# Side-chain swaps in a minibinder against a nuclear transport factor 2 family protein

The starting design is an 88-residue minibinder that meets its target through an N-terminal loop and helices 1 and 4. The target is a nuclear transport factor 2 family protein, or possibly one domain of it.

Target sequence: MIKENDVVKWMEEFRNAWVNKDKDRVLSLFSETKNYYERPFKSATTKEEIQSYWNDIDNLTDITLDYEIYAIENDVACIHWVNKYTYQEKRYHLDGVFMIKFDEFKNCIEFRQWWFME

Starting binder: MKSDPAMMHIAIDLIDKVRSGKASLDNLDEDQRNAYNALKVFLDRHGLSVEDAFNADDEAAEAFIKFIQRNQDEMIDILEAYFDGLAQ

Predicted starting complex, target first:
Amino acid sequence: MIKENDVVKWMEEFRNAWVNKDKDRVLSLFSETKNYYERPFKSATTKEEIQSYWNDIDNLTDITLDYEIYAIENDVACIHWVNKYTYQEKRYHLDGVFMIKFDEFKNCIEFRQWWFME
Amino acid sequence: MKSDPAMMHIAIDLIDKVRSGKASLDNLDEDQRNAYNALKVFLDRHGLSVEDAFNADDEAAEAFIKFIQRNQDEMIDILEAYFDGLAQ
């Protein structure tokens, strides 16, 4: 049974990987992921596909990620997040929701997100 | 393959760079060309001109960018088609 502290641990590793632009750590967090949804109806099912989405992180600076866990039900965490970064001298602000499903070993097996960019 | 946010800020950046003279439509790299094609399709669908966006002053450019962001799901679908090589 997934507990709040398990989700916080996973999310802190994710946040630190983002902030430090640690692409290898991001990929390790998704090592057991069977479905990675970049958005509804767009699912990556291989490590190579997931990796391709994270290659652009090298072009970002001043990255922050703040989050709040709204709910945990049936090993799924619902998380509100705000991601801010600079790309080419312009500041971007993304606000979204993750739905992350965990297995009994606390690995992410399904990753879903919805977000808007300002 | 690029993430959805990456495709969005490449497209927005292209507007800013062409407007400021930091990029030329005659010398776009592959990512910029994909973004250009996607912007043209999207704006044409809405009765707007990519040329007008590229020639806009600061106020008008902000309006174009806000319109693109408010329609991000449609814009991302079009961007994905070009960035993944499905549209030619």
């Amino acid at each position: 049974m997934i507990k709040e502290n398990d989700v916080v641990k996973w999310m802190e590793e994710f946040r630190n990987a983002w902030v430090n632009k640690d692409k290898d750590r991001v990929l390790s967090l998704f090592s057991e992921t069977k479905n990675y949804y970049e958005r509804p109806f767009k699912s990556a099912t291989t490590k190579e596909e997931i990796q391709s989405y994270w290659n652009d992180i090298d072009n970002l600076t001043d990255i922050t990620l703040d989050y709040e866990i709204y709910a945990i039900e049936n090993d799924v965490a619902c998380i509100h997040w705000v991601n801010k970064y600079t790309y080419q001298e312009k500041r971007y602000h993304l606000d979204g929701v993750f739905m992350i499903k965990f297995d009994e070993f606390k690995n992410c097996i399904e990753f879903r997100q919805w977000w808007f960019m300002e | 393959m690029k993430s959805d946010p990456a495709m969005m800020h490449i497209a927005i950046d292209l507007i800013d760079k062409v407007r400021s003279g930091k990029a030329s439509l005659d010398n776009l790299d592959e990512d910029q060309r994909n973004a250009y094609n996607a912007l043209k399709v999207f704006l044409d669908r809405h009765g707007l001109s990519v040329e007008d966006a590229f020639n806009a002053d600061d106020e008008a450019a902000e309006a174009f960018i806000k319109f693109i962001q408010r329609n991000q799901d449609e814009m991302i679908d079009i961007l994905e088609a070009y960035f993944d090589g499905l549209a030619q």

All structures and outcomes here are computed, with no experimental check.

The binder's opening loop lies against the target's helical Tyr53 and Asp56. Binder helix 1 runs from the target's Arg39 and Lys42 past strand residues Trp115, Met117, Tyr85 and Tyr87 to Gln88 in a loop. Helix 4 follows the target strand from Trp115 to Glu118 and brings acidic side chains up to Arg39 and Lys42.

## 1. K2Y

K2Y is predicted to be neutral, so the starting design remains the running best. In the binder's opening loop, Lys2 forms a salt bridge with target Asp56, whereas tyrosine simply rests against it. That particular charge pair appears dispensable.

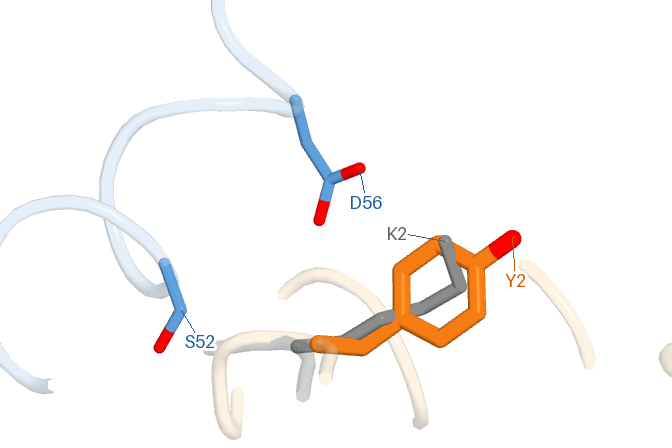
K2Y beside target Ser52 and Asp56, with the old side chain gray, the new one orange and target residues blue. Here and below, any dashes link polar atoms that lie close in one sampled model; the discussion ignores those that don't recur across predictions.

## 2. S3A

S3A is predicted to be harmless but brings no gain, and is not kept. Serine and alanine at this loop position both lean on target Tyr53, suggesting that the contact needs no hydroxyl.

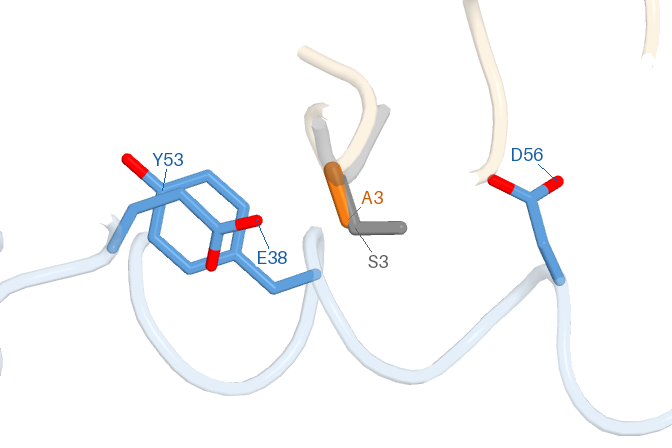
S3A with target Glu38, Tyr53 and Asp56.

## 3. D4Y/Q72A

D4Y/Q72A is predicted to diminish binding and is dropped. Binder Asp4, in helix 1, forms salt bridges with target Arg39 and Lys42 and a backbone hydrogen bond with Glu38. Binder Gln72, in helix 4, hydrogen-bonds to the target backbone at Trp115 and Met117.

Tyrosine lacks the charge and alanine the amide for these side-chain interactions. The variant has no reliable placement on the target, and either swap could be responsible.

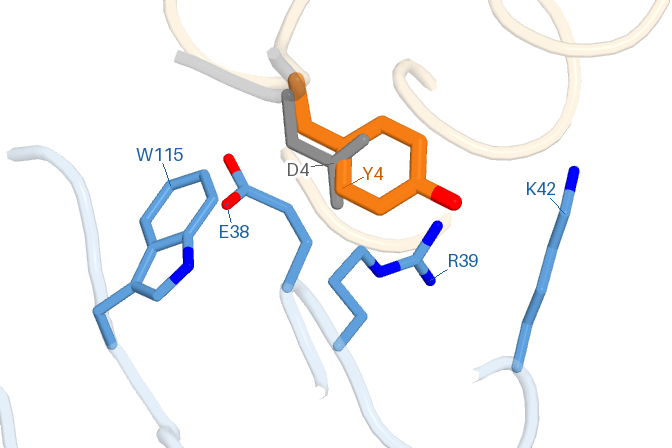
D4Y with target Glu38, Arg39, Lys42 and Trp115.

## 4. M1K/Q69F

M1K/Q69F is predicted to boost binding greatly and becomes the running best. Binder residue 1 touches target Tyr53 as either methionine or lysine. In helix 4, Gln69 reaches only target Glu118, while phenylalanine also meets Lys90, Tyr92 and Met117.

A broad ring suits this patch of aromatic, methionine and lysine surfaces, where it can bury nonpolar area. That makes Phe69 a plausible source of the gain, though this variant cannot separate the swaps.

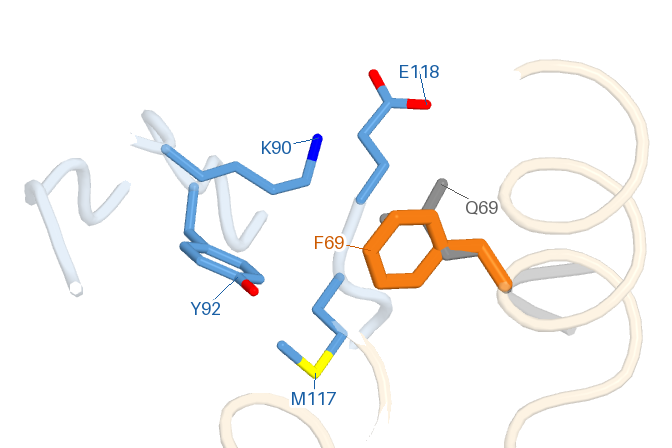
Q69F with target Lys90, Tyr92, Met117 and Glu118.

## 5. I10G

I10G scores below the running best and is discarded. Binder position 10 only grazes target Tyr87 with either residue, so direct contact explains little. Glycine may destabilize helix 1 or loosen the binder's own packing, which could account for binder Phe69 losing touch with target Lys90.

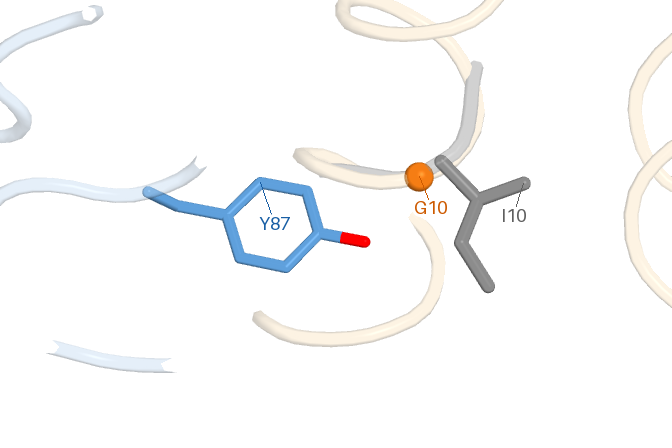
I10G near target Tyr87.

## 6. D4K/P5W

D4K/P5W is predicted to be strongly deleterious and is set aside, with no dependable model of the complex. Lysine at binder position 4 would put positive charge where aspartate pairs with target Arg39 and Lys42. Tryptophan would need far more room than binder Pro5 occupies against target Trp115 and Met117. Repulsion, crowding or both may be at work.

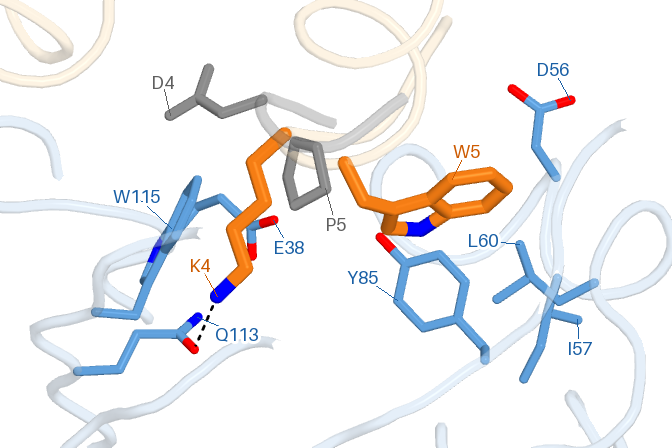
D4K/P5W with target Glu38, Asp56, Ile57, Leu60, Tyr85, Gln113 and Trp115.

## 7. I78L

I78L scores level with the running best and is not adopted here. Neither side chain at this helix 4 position holds a lasting contact with the target. Binder Gln72 stops packing against target Met117, at no evident cost.

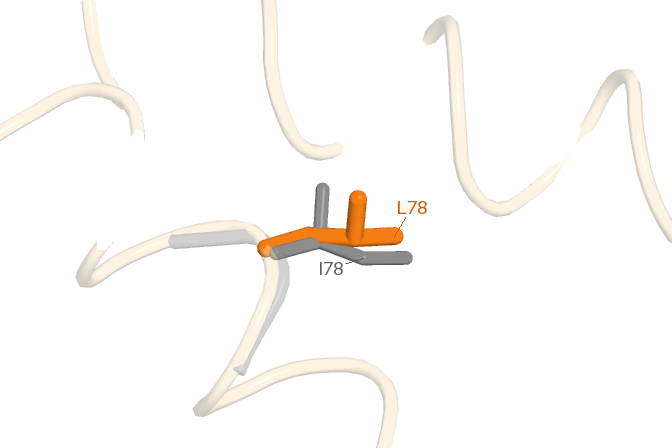
I78L, with no target residue near enough to draw.

## 8. F69M

F69M is predicted to be harmful, and phenylalanine stays. Methionine at binder position 69 still touches target Tyr92, Met117 and Glu118 but loses Lys90. A new contact between binder His9 and target Met117 does not compensate. This single swap suggests that the ring's breadth and rigidity matter beyond its being hydrophobic.

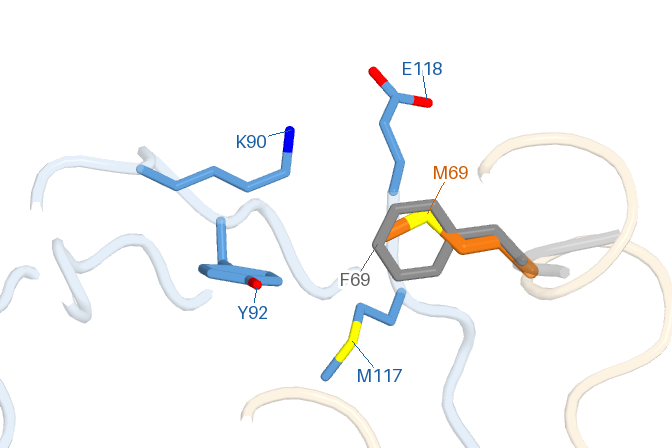
F69M with target Lys90, Tyr92, Met117 and Glu118.

## 9. K17L

The K17L variant scores below the running best and is rejected. Binder Lys17, in helix 1, hydrogen-bonds to target Gln88. Leucine cannot do so and finds no regular partner. Binder Lys1 also loses target Tyr53, and binder Phe69 loses target Lys90, so the hydrogen bond may help seat the wider interface.

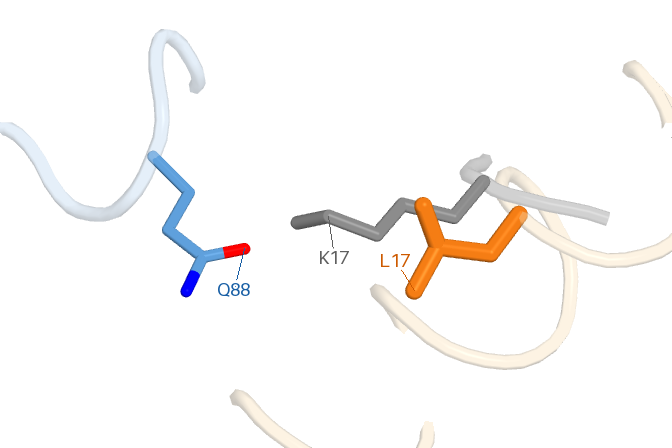
K17L beside target Gln88.

## 10. A6H/E80D

A6H/E80D is predicted to diminish binding sharply and goes no further. Binder Ala6, in helix 1, sits against target Asp56, where histidine may be too large. Binder Glu80, in helix 4, forms a salt bridge with target Lys42, which the shorter aspartate may struggle to reach. The variant's position on the target is too uncertain to test either idea.

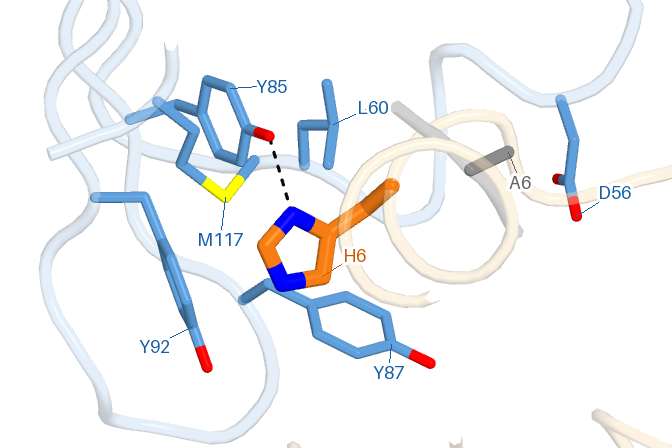
A6H with target Asp56, Leu60, Tyr85, Tyr87, Tyr92 and Met117.

## 11. K17L/Q72Y

K17L/Q72Y scores far below the running best and is dropped, yielding no trustworthy binding arrangement. Leucine again removes the binder's hydrogen-bond donor for target Gln88. Tyrosine replaces binder Gln72, which lies against target Phe116 and Met117 and bonds to the latter's backbone.

K17L alone does less damage, so Q72Y probably adds to the loss. A bulky ring may fit poorly where a slender amide meets the strand.

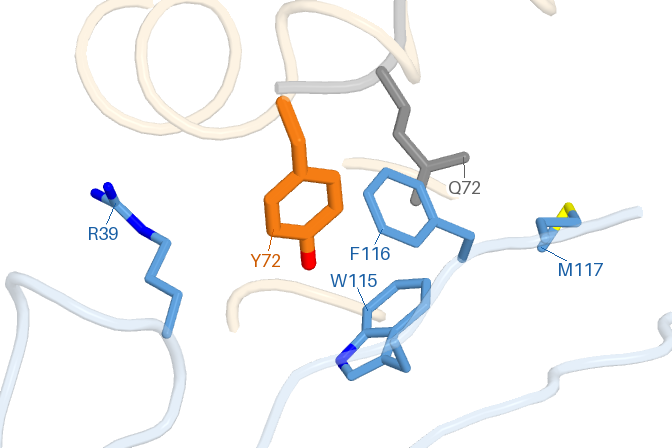
Q72Y with target Arg39, Trp115, Phe116 and Met117.

## 12. K2E

K2E is predicted to be deleterious, so lysine is retained. In the running best, binder Lys2 just brushes target Tyr53 and Asp56, and glutamate brushes only Tyr53. Since uncharged tyrosine was tolerated in the starting design, repulsion from Asp56 is a likelier cause than the loss of positive charge.

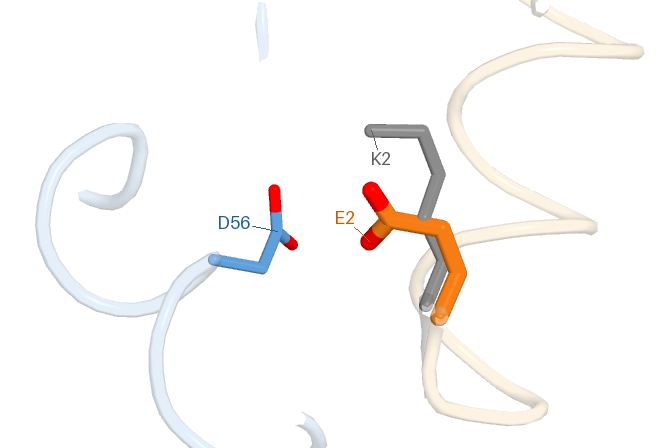
K2E near target Asp56.

## 13. P5T

P5T is predicted to be beneficial and joins M1K/Q69F in the running best. Threonine in binder helix 1 touches target Trp115 and Met117, just as proline does. Nearby, binder Gln72 regains its contact and backbone hydrogen bond with target Trp115, while packing less on Met117.

Threonine is compact and restores the backbone NH that proline lacks, which may let the helices settle better. The contacts at position 5 alone do not explain the gain.

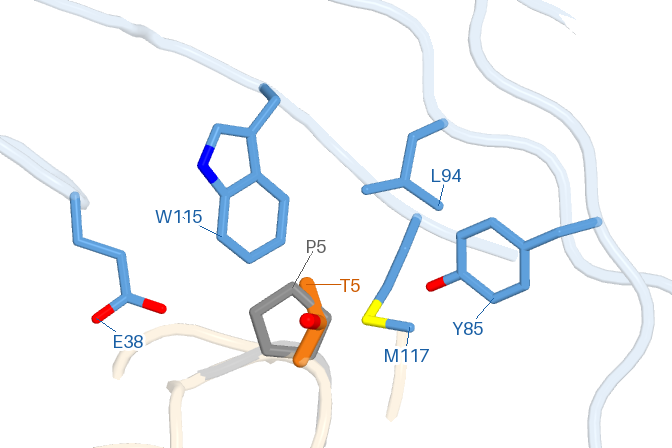
P5T with target Glu38, Tyr85, Leu94, Trp115 and Met117.

## 14. T5I/F69I

T5I/F69I is predicted to be very harmful and is not carried forward. Binder Ile5 keeps target Trp115 and Met117 and adds Leu94. Binder Ile69 keeps only target Met117, giving up Lys90, Tyr92 and Glu118.

The shrunken contact at position 69 echoes F69M and is the likelier cause, but T5I is untested alone and may contribute.

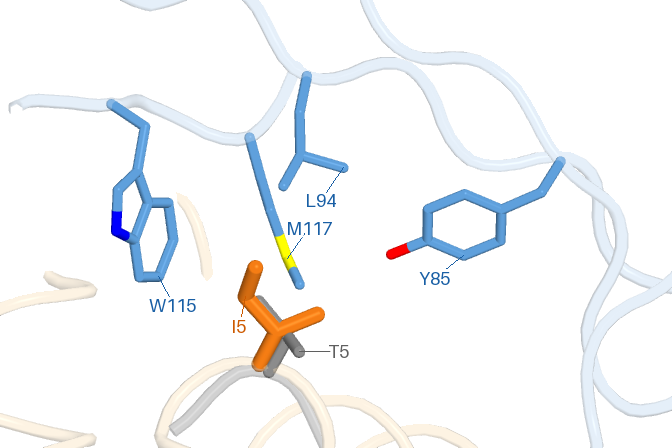
T5I with target Tyr85, Leu94, Trp115 and Met117.

## 15. K1L

With K1L the predicted effect is neutral, and the running best stands. Binder Lys1 rests on target Tyr53 and makes a backbone hydrogen bond with Ser52, while leucine only skims them. These terminal contacts seem to count for little, indirectly supporting Q69F as the main contributor in M1K/Q69F.

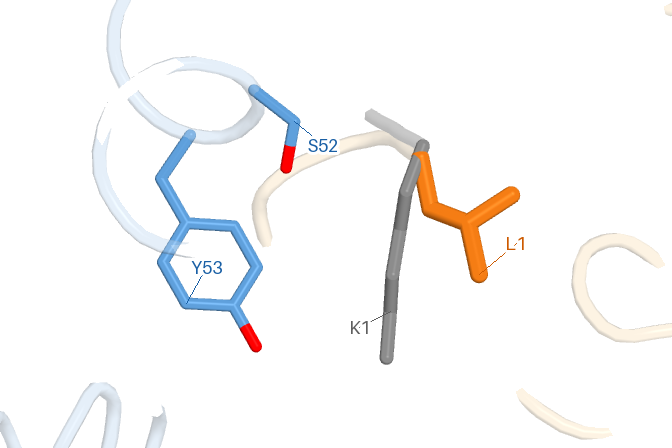
K1L with target Ser52 and Tyr53.

## 16. I78L

I78L, now made with Thr5 present, is predicted to be helpful and becomes the running best. Binder position 78 still has no consistent target contact, although binder His9 gains a hydrogen bond to target Asp56. Leucine may alter the binder's internal packing, but the contacts establish no cause. Its earlier neutral result argues for caution.

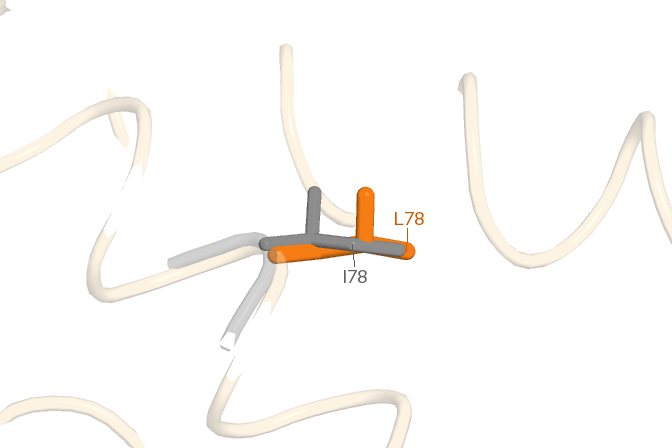
I78L, with no target residue within drawing range.

## What the predictions favor

The best design overall carries M1K/P5T/Q69F/I78L. It scores far above the start, and its interface is modelled with confidence.

Final binder: KKSDTAMMHIAIDLIDKVRSGKASLDNLDEDQRNAYNALKVFLDRHGLSVEDAFNADDEAAEAFIKFIFRNQDEMIDLLEAYFDGLAQ

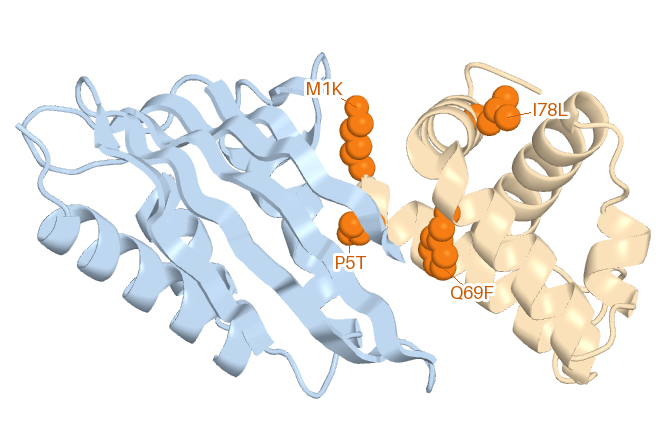
The final complex, with the target pale blue, the binder pale orange and side chains changed from the start as orange spheres.

The predictions favor an aromatic ring at binder position 69, spanning target Lys90, Tyr92, Met117 and Glu118. They also favor compact threonine over proline at position 5, against target Trp115 and Met117, and lysine over leucine at position 17, facing target Gln88.

The target's Arg39 and Lys42 are met by the binder's acidic Asp4, Asp73, Asp77 and Glu80, while binder Gln72 bonds to the target's strand backbone. Keeping Asp4, Ala6, Gln72 and Glu80 is prudent, though the evidence comes from paired swaps. Binder His9 lies among target Tyr85, Tyr87 and Tyr92, and binder Ile76 against target Arg39 and Trp115, but neither is tested.

Binder positions 1 and 3 look tolerant, and leucine at 78 helps only in the later background. The predictions argue against an acid at position 2, glycine at 10 and aliphatic replacements for Phe69, and, less certainly, against bulky rings at 4, 5, 6 and 72 or a positive charge at 4.